# A nanobody against a bacterial DUF3574 protein, side chain by side chain

The target was a bacterial protein containing a DUF3574 domain, and the binder was a nanobody.

Target sequence: MREYDLYVPLTYNDGTPIEPEKLGRLKDRLLDAFGGLTFFPQRSEGHWKVGDVAFRDEIVILRVLTADQARARRFFRSLKEELKRELRQEEILIVEKKAQVI

Starting nanobody: DVQLQESGGGLVQAGGSLRLSCAASGSLDSNYLVGWWRQAPGKEREFVARISGSGNTHLADSVKGRFTISIDSAENTLALQMNRLKPEDTAVYYCFATNINSYWGQGTQVTVSS

Computed backbone of the complex, before any changes:
């Protein structure tokens, strides 16, 4: 099994909220593709640094679990590029981890 | 589920003030981004103000210096203080909360007469 964590900001870089409909569509795409989704808020008391600039982005983590690594990698490679454009981000972080089901 | 209810709208003369409140049923102590959008007749919905779970705020340029967003700890509600109101602030104001799930109030009318 593989676990994929997608880090999604809730705001554009200027602090304006991403339209909730875009976030809803993203959620629906993950549910349609993988049949399940877990989400976690990133703690906002910490902040992310990009070079010497500190940002206090509000971020959620969307987690999917799948046995089909090849399909998931194709899906997330395409999704990453779409989200960079749609959310106006230079990068979208996606983390793949090995998961053991007990 | 979260249910949101706005209050505090009404009719006010230009230069006046109003205070909007948003009450939530359910859990808002999760890490939601909360705030207001507004929609004037014949226009697209416009962002007004938001506050994060850490207390960081952001306001649209059109309302900076006039509006303040805060948590009212005595009422456990989200508040929008609107000062120096202008006729162009006339709109339905919607409370929202989002984290990947999104919840909206039904809206409260604000009307600013010239």

The site included a target loop running from Leu10 to Glu19, a helix carrying Pro20, Leu23, Leu26 and Lys27, and neighbouring strands presenting Val8, Phe39, Val60 and Leu62. Another target loop contributed the acidic Asp57 and Glu58. Residues are numbered sequentially along each chain, not by an antibody scheme.

Nothing here was measured: the structures were predicted, and each change was judged by a computed score for the interface. Every candidate was made from the running best and compared with it.

## The target's loop and the start of its helix

We begin with phenylalanine in place of Leu33 and serine in place of Arg50, which sent computed binding down. The binder's Arg50, in CDR2, had hydrogen-bonded to the backbone of target Gly15, whereas the short serine only grazed nearby Pro17. Phe33, in CDR1, touched the target's Thr11, Pro17 and Glu58, but the pose shifted and the binder's His58 also lost its backbone bond to target Asp14.

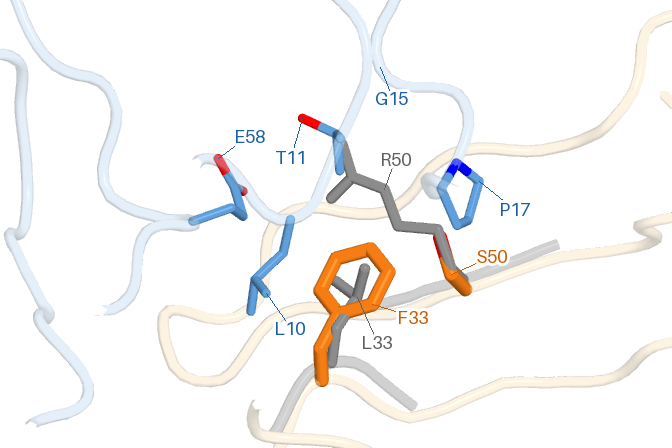
Phenylalanine in place of Leu33 and serine in place of Arg50, with old side chains gray, new ones orange, and target residues including Gly15, Pro17 and Glu58 blue. In every panel, a dashed line is a polar contact in that particular model; the text counts only contacts that most of the models share.

Glutamate in place of Asn56, with tyrosine in place of Ser102, was superior by the score and became the running best. In CDR3, serine had touched only target Pro20. With the pose shifted, tyrosine lay against the target's Glu19, Pro20 and Leu23 and hydrogen-bonded to the backbone of Ile18. That seemed the likelier source of the gain, since the binder's Glu56 sat near a like charge, target Glu58, but the changes were not separated.

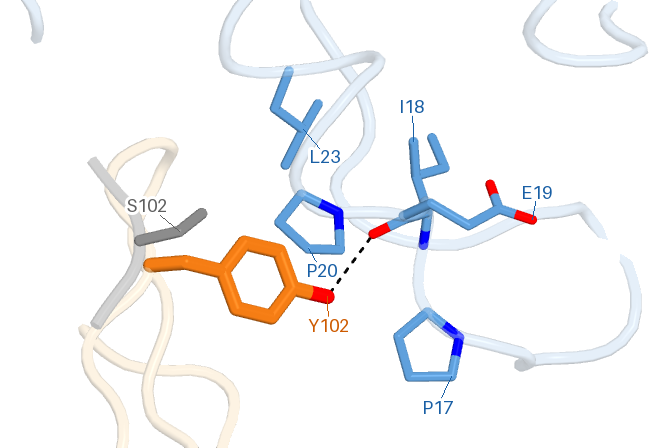
Tyrosine in place of Ser102, beside target residues Pro17 to Pro20 and Leu23.

Next came phenylalanine in place of His58 and alanine in place of Tyr102, and computed binding went down. Phe58 still touched target Gly15, but its nonpolar ring could not replace histidine's bond to the target's Asp14 backbone. Alanine reached only target Pro20, so both changes removed a hydrogen bond to the loop.

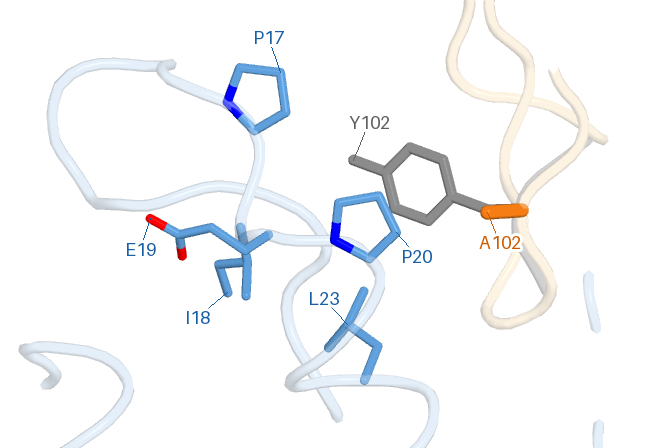
Alanine in place of Tyr102, with the target's Ile18, Pro20 and Leu23.

Asparagine in place of Glu56, again with alanine in place of Tyr102, was inferior by the score. Restoring asparagine removed the like-charge pairing with target Glu58, while alanine gave up the bond to target Ile18 and the packing on Glu19 and Leu23. Any electrostatic relief apparently fell short of paying for the missing tyrosine.

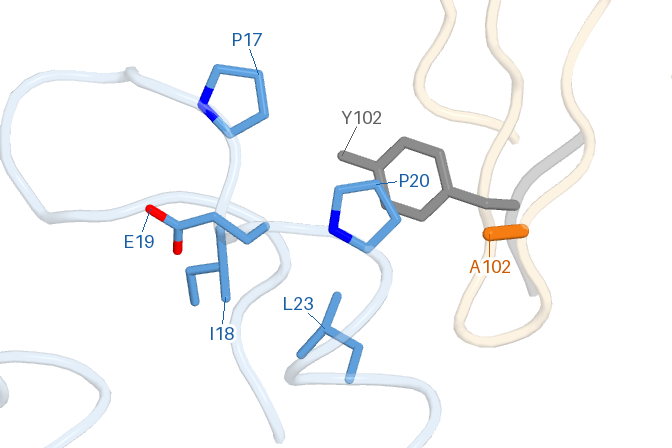
Alanine in place of Tyr102, facing target residues Pro17 to Pro20 and Leu23.

With leucine in place of both Ile100 and Tyr102, computed binding went down sharply. The binder's Ile100 had sat in a hydrophobic patch formed by the target's Val8, Leu23, Phe39 and Leu62. Leucine is similarly greasy, though differently branched, yet this candidate could not be placed reliably, leaving no contacts to explain the drop.

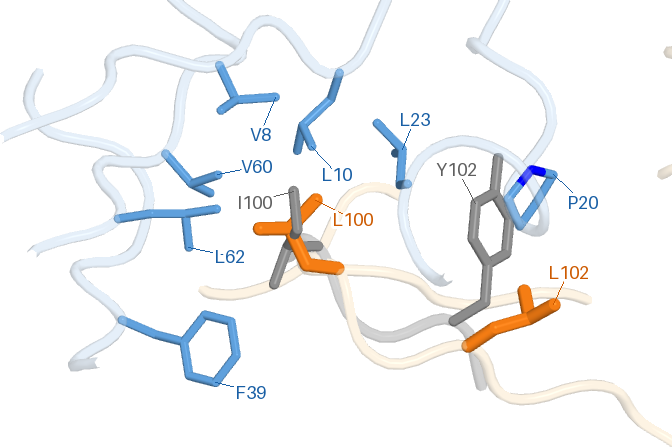
Leucine in place of Ile100 and of Tyr102, with target residues including Pro20, Leu23, Phe39 and Leu62.

## Around the target's Gly15, Pro17 and Pro41

Tyrosine in place of Asn31 and asparagine in place of His58 left computed binding about level, and neither was kept. Asn58 preserved the bond to the target's Asp14 backbone and the contact with Gly15, suggesting that a hydrogen-bond donor mattered more here than a ring. Tyr31 let go of target Pro41, but the binder's Tyr32 took up that contact and also reached target Leu10 and Val60.

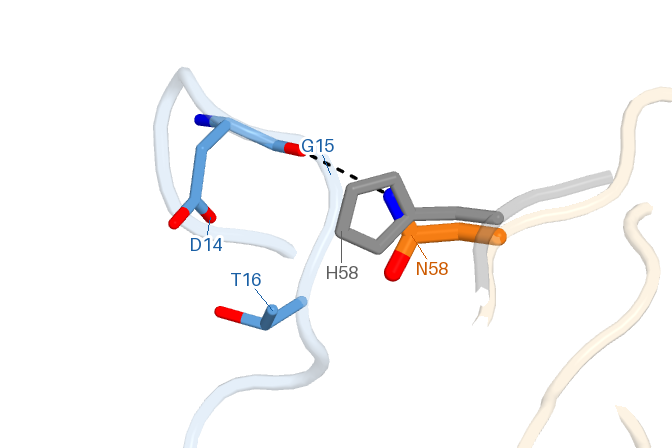
Asparagine in place of His58, beside the target's Asp14, Gly15 and Thr16.

A candidate with glutamate in place of Asn31 and methionine in place of Phe96 was far inferior by the score. Glu31 still touched target Pro41, but the flexible methionine lost the contact that the CDR3 ring had made with target Pro17. The binder's Leu33 came off that proline too. Looser packing may have been responsible, although the added charge could not be excluded.

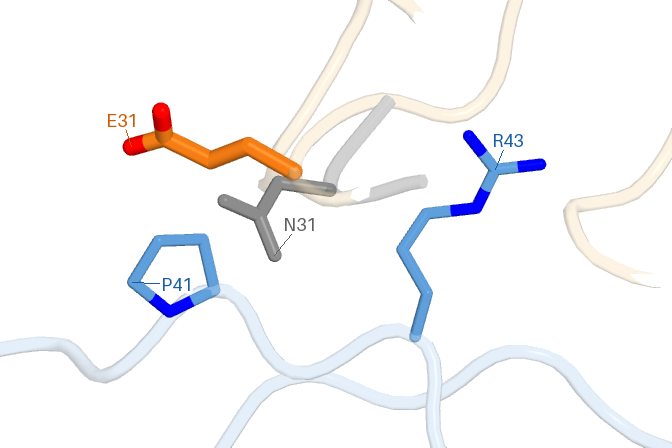
Glutamate in place of Asn31, near the target's Pro41 and Arg43.

Leucine in place of both Arg50 and Ser54 made little difference to the score, so the running best stood. Leu50 kept touching target Pro17 but gave up arginine's bond to Gly15 and salt bridge with Glu58. Leu54 traded a hydrogen bond to target Asp57 for packing on Ser44 and Glu45. The new packing may have offset the polar losses, or those bonds may have contributed little.

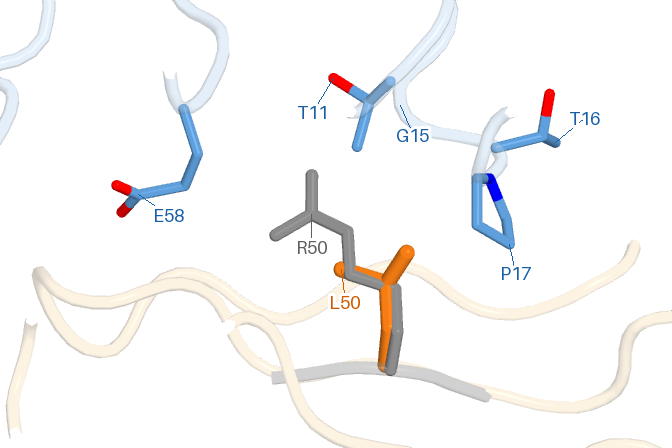
Leucine in place of Arg50, with the target's Gly15, Pro17 and Glu58.

## The patch between helix and strands

When leucine was put in place of both Phe96 and Ile100, computed binding went far down. The old side chains had rested on target Pro17 and the hydrophobic patch, respectively, and no dependable pose emerged without them. Leu100 had now appeared in two large drops, though never as the only change.

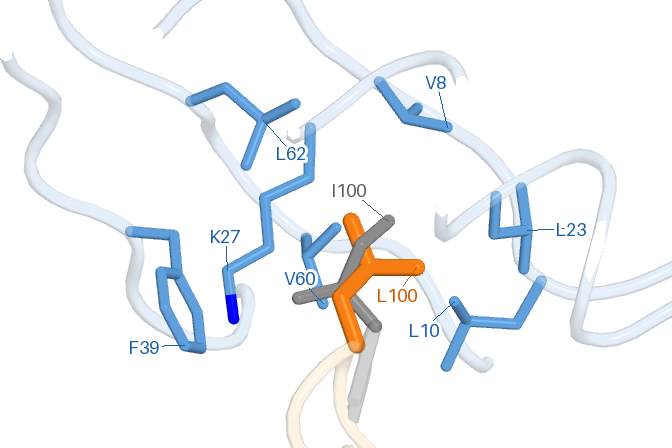
Leucine in place of Ile100, among the target's Val8, Leu23, Phe39 and Leu62.

Tyrosine in place of His58, paired with asparagine in place of Ile100, was far inferior by the score. The pose was too uncertain to read. On chemical grounds, a polar amide would be costly to bury against the target's Leu23, Phe39 and Leu62, and the bulkier tyrosine might have disturbed the bond to target Asp14.

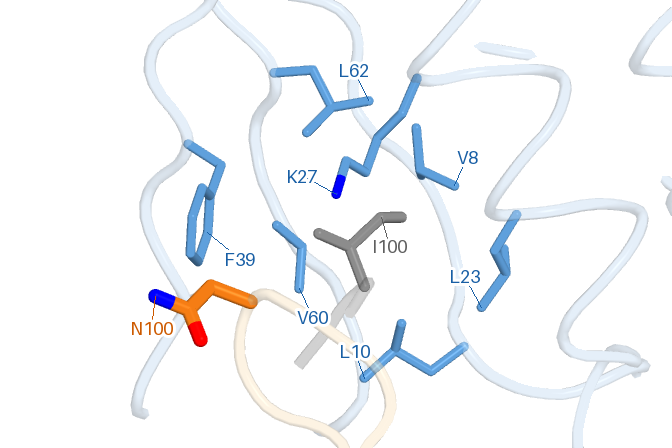
Asparagine in place of Ile100, laid onto the earlier design's pose, with the target's Leu23, Phe39 and Leu62.

Lysine in place of Ser54 and phenylalanine in place of Ile100 sent computed binding up, and both were carried forward. Lys54 turned a hydrogen bond with target Asp57 into a salt bridge and also touched Ser44. Phe100 spanned the target's helix and strands, meeting Leu23, Leu26, Lys27, Val60 and Leu62. A broad ring plausibly suited this patch, as a positive charge suited the acidic loop, and either could have supplied the gain.

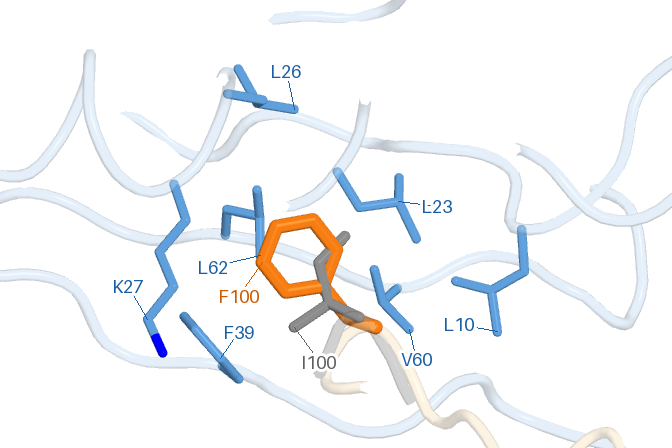
Phenylalanine in place of Ile100, among the target's Leu23, Leu26, Lys27, Val60 and Leu62.

## CDR3 along the edges of the patch

Alanine in place of Ser30, together with asparagine in place of Tyr102, brought computed binding down steeply. Ser30 had only brushed the target's Gln42 and Ser44, so suspicion fell mainly on the other change. Asn102 hydrogen-bonded to the backbone of target Pro20 instead of Ile18 and no longer reached Leu23. A different bond from a smaller side chain seemed a poor substitute.

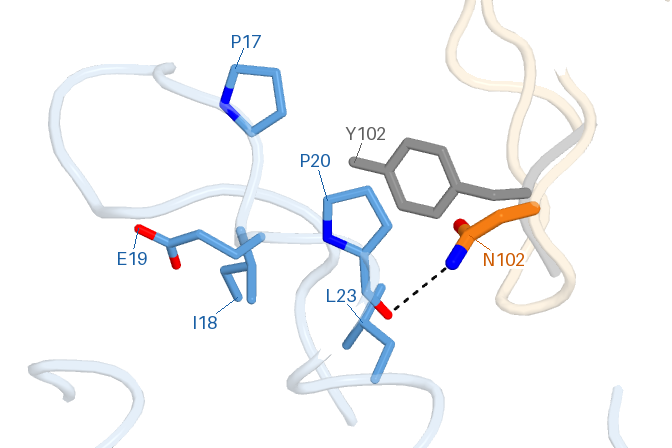
Asparagine in place of Tyr102, beside the target's Ile18, Pro20 and Leu23.

The candidate carrying leucine in place of Thr98 and phenylalanine in place of Asn101 was superior by the score and took over as the running best. Leu98 rested against target Leu10, which threonine had scarcely reached. Phe101 kept the contact with target Phe39 while giving up a hydrogen bond to Lys27. Together they probably buried more nonpolar surface, though their separate shares were unknown.

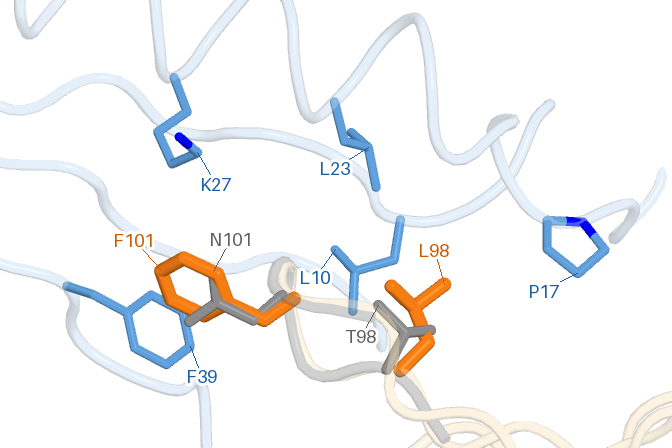
Leucine in place of Thr98 and phenylalanine in place of Asn101, with the target's Leu10, Lys27 and Phe39.

With phenylalanine in place of Asn99 and glutamate in place of Phe101, computed binding went down. The contacts did not explain this: Phe99 spread over the target's Phe39, Phe40 and Pro41, and Glu101 formed a salt bridge with target Lys27. Perhaps that bridge, which costs both charges some of their hydration, was worth less than the ring it replaced.

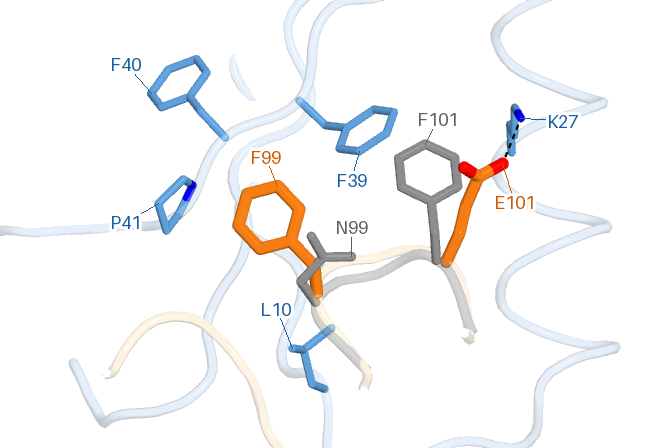
Phenylalanine in place of Asn99 and glutamate in place of Phe101, with the target's Lys27 and Phe39 to Pro41.

Isoleucine in place of Leu98 and phenylalanine in place of Tyr102 proved far inferior by the score. Ile98 still touched target Leu10, and Phe102 still covered target Pro20 and Leu23, but the bond to the Ile18 backbone vanished with the hydroxyl. That loss was a plausible cause, although isoleucine's branching might also have disturbed CDR3, where Phe100 lost contact with target Leu26.

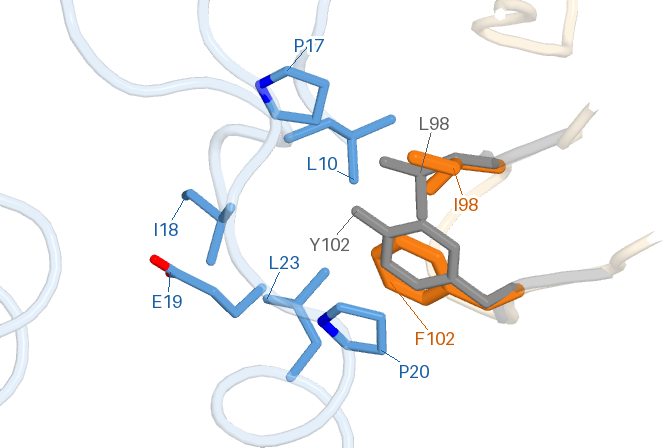
Isoleucine in place of Leu98 and phenylalanine in place of Tyr102, with the target's Leu10, Ile18, Pro20 and Leu23.

## CDR1 beside the target's Glu58

Arginine in place of Leu33 and isoleucine in place of Asn99 took computed binding a long way down. In the running best, Leu33 touched target Glu58 and Asn99 touched target Phe39. Arginine might have been expected to pair with that glutamate, but no trustworthy pose was found, and the cause remained open.

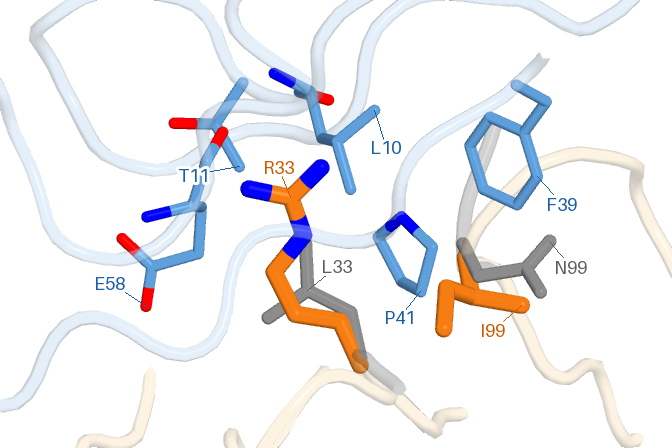
Arginine in place of Leu33 and isoleucine in place of Asn99, laid onto the earlier design's pose, with the target's Phe39 and Glu58.

Histidine in place of Leu33, combined with threonine in place of Tyr102, was also far inferior by the score. The nanobody's placement was again uncertain. Threonine has a hydroxyl but lacks tyrosine's ring and reach, so it probably could not both cover target Pro20 and bond to Ile18. The histidine may have added to the loss.

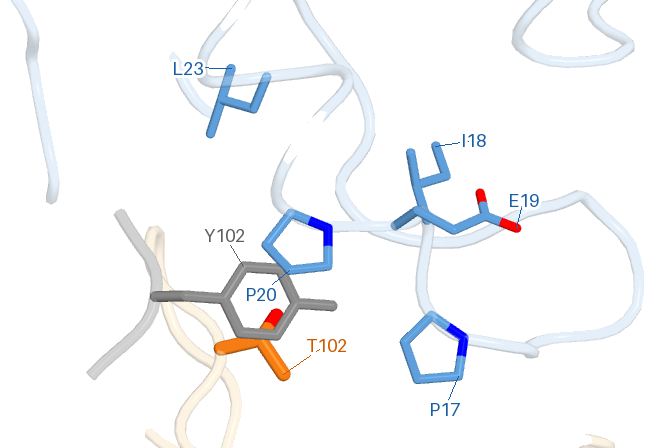
Threonine in place of Tyr102, with the target's Ile18, Pro20 and Leu23.

For asparagine in place of Leu33 and histidine in place of Ser52, computed binding went down. His52 leaned on target Glu58, but Asn33 only skimmed the target's Leu10, Thr11 and Glu58. The binder's Arg50 and Phe96 both lost their packing on target Pro17, suggesting that leucine had helped to support those contacts.

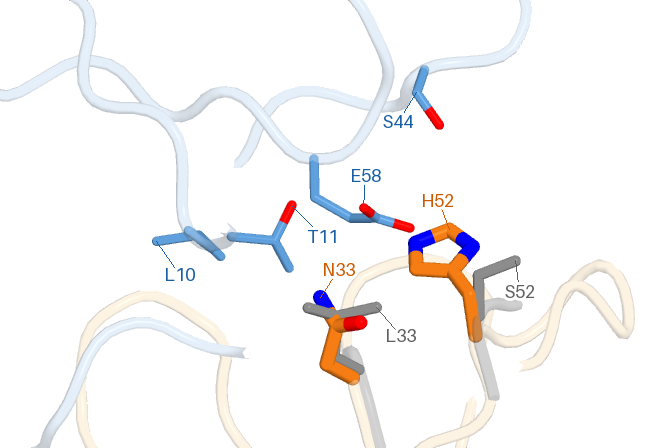
Asparagine in place of Leu33 and histidine in place of Ser52, near the target's Leu10, Thr11, Ser44 and Glu58.

## The interface as a whole

The overall best design carried lysine in place of Ser54, glutamate in place of Asn56, leucine in place of Thr98, phenylalanine in place of both Ile100 and Asn101, and tyrosine in place of Ser102. It was far superior to the start by the score, and its interface was predicted with confidence.

Final nanobody: DVQLQESGGGLVQAGGSLRLSCAASGSLDSNYLVGWWRQAPGKEREFVARISGKGETHLADSVKGRFTISIDSAENTLALQMNRLKPEDTAVYYCFALNFFYYWGQGTQVTVSS

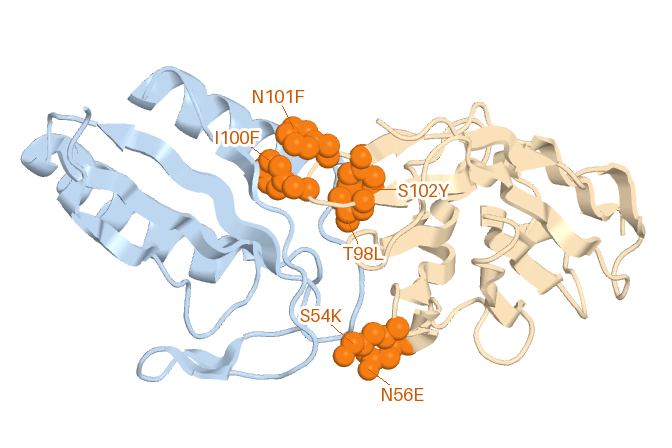
The whole final complex, with the target pale blue, the binder pale orange, and side chains that differ from the start as orange spheres.

So what did this target want? The predictions favored a CDR3 rich in hydrophobic and aromatic side chains: Phe100 between the target's helix and strands, Leu98 on target Leu10, Phe101 on target Phe39, and Phe96 on target Pro17. The most consistent preference was for the binder's Tyr102, which combined packing on the helix with a bond to the target's Ile18 backbone. Every candidate that replaced it was inferior, though each also carried another change.

Around that core, the predictions favored keeping the binder's Leu33 and a hydrogen-bond donor, histidine or asparagine, at position 58. Lys54 appeared to suit the acidic edge, although its salt bridge was absent from the final model, and Glu56 was never shown to help on its own. The binder's framework added Arg45 paired with target Glu21, Phe47 on the loop and Trp104 on target Pro20.

With the same caution about paired changes, the predictions argued against leucine or asparagine at binder position 100, glutamate at 101, polar or bulkier residues at 33, and losing the ring at 96 or either the ring or the hydroxyl at 102.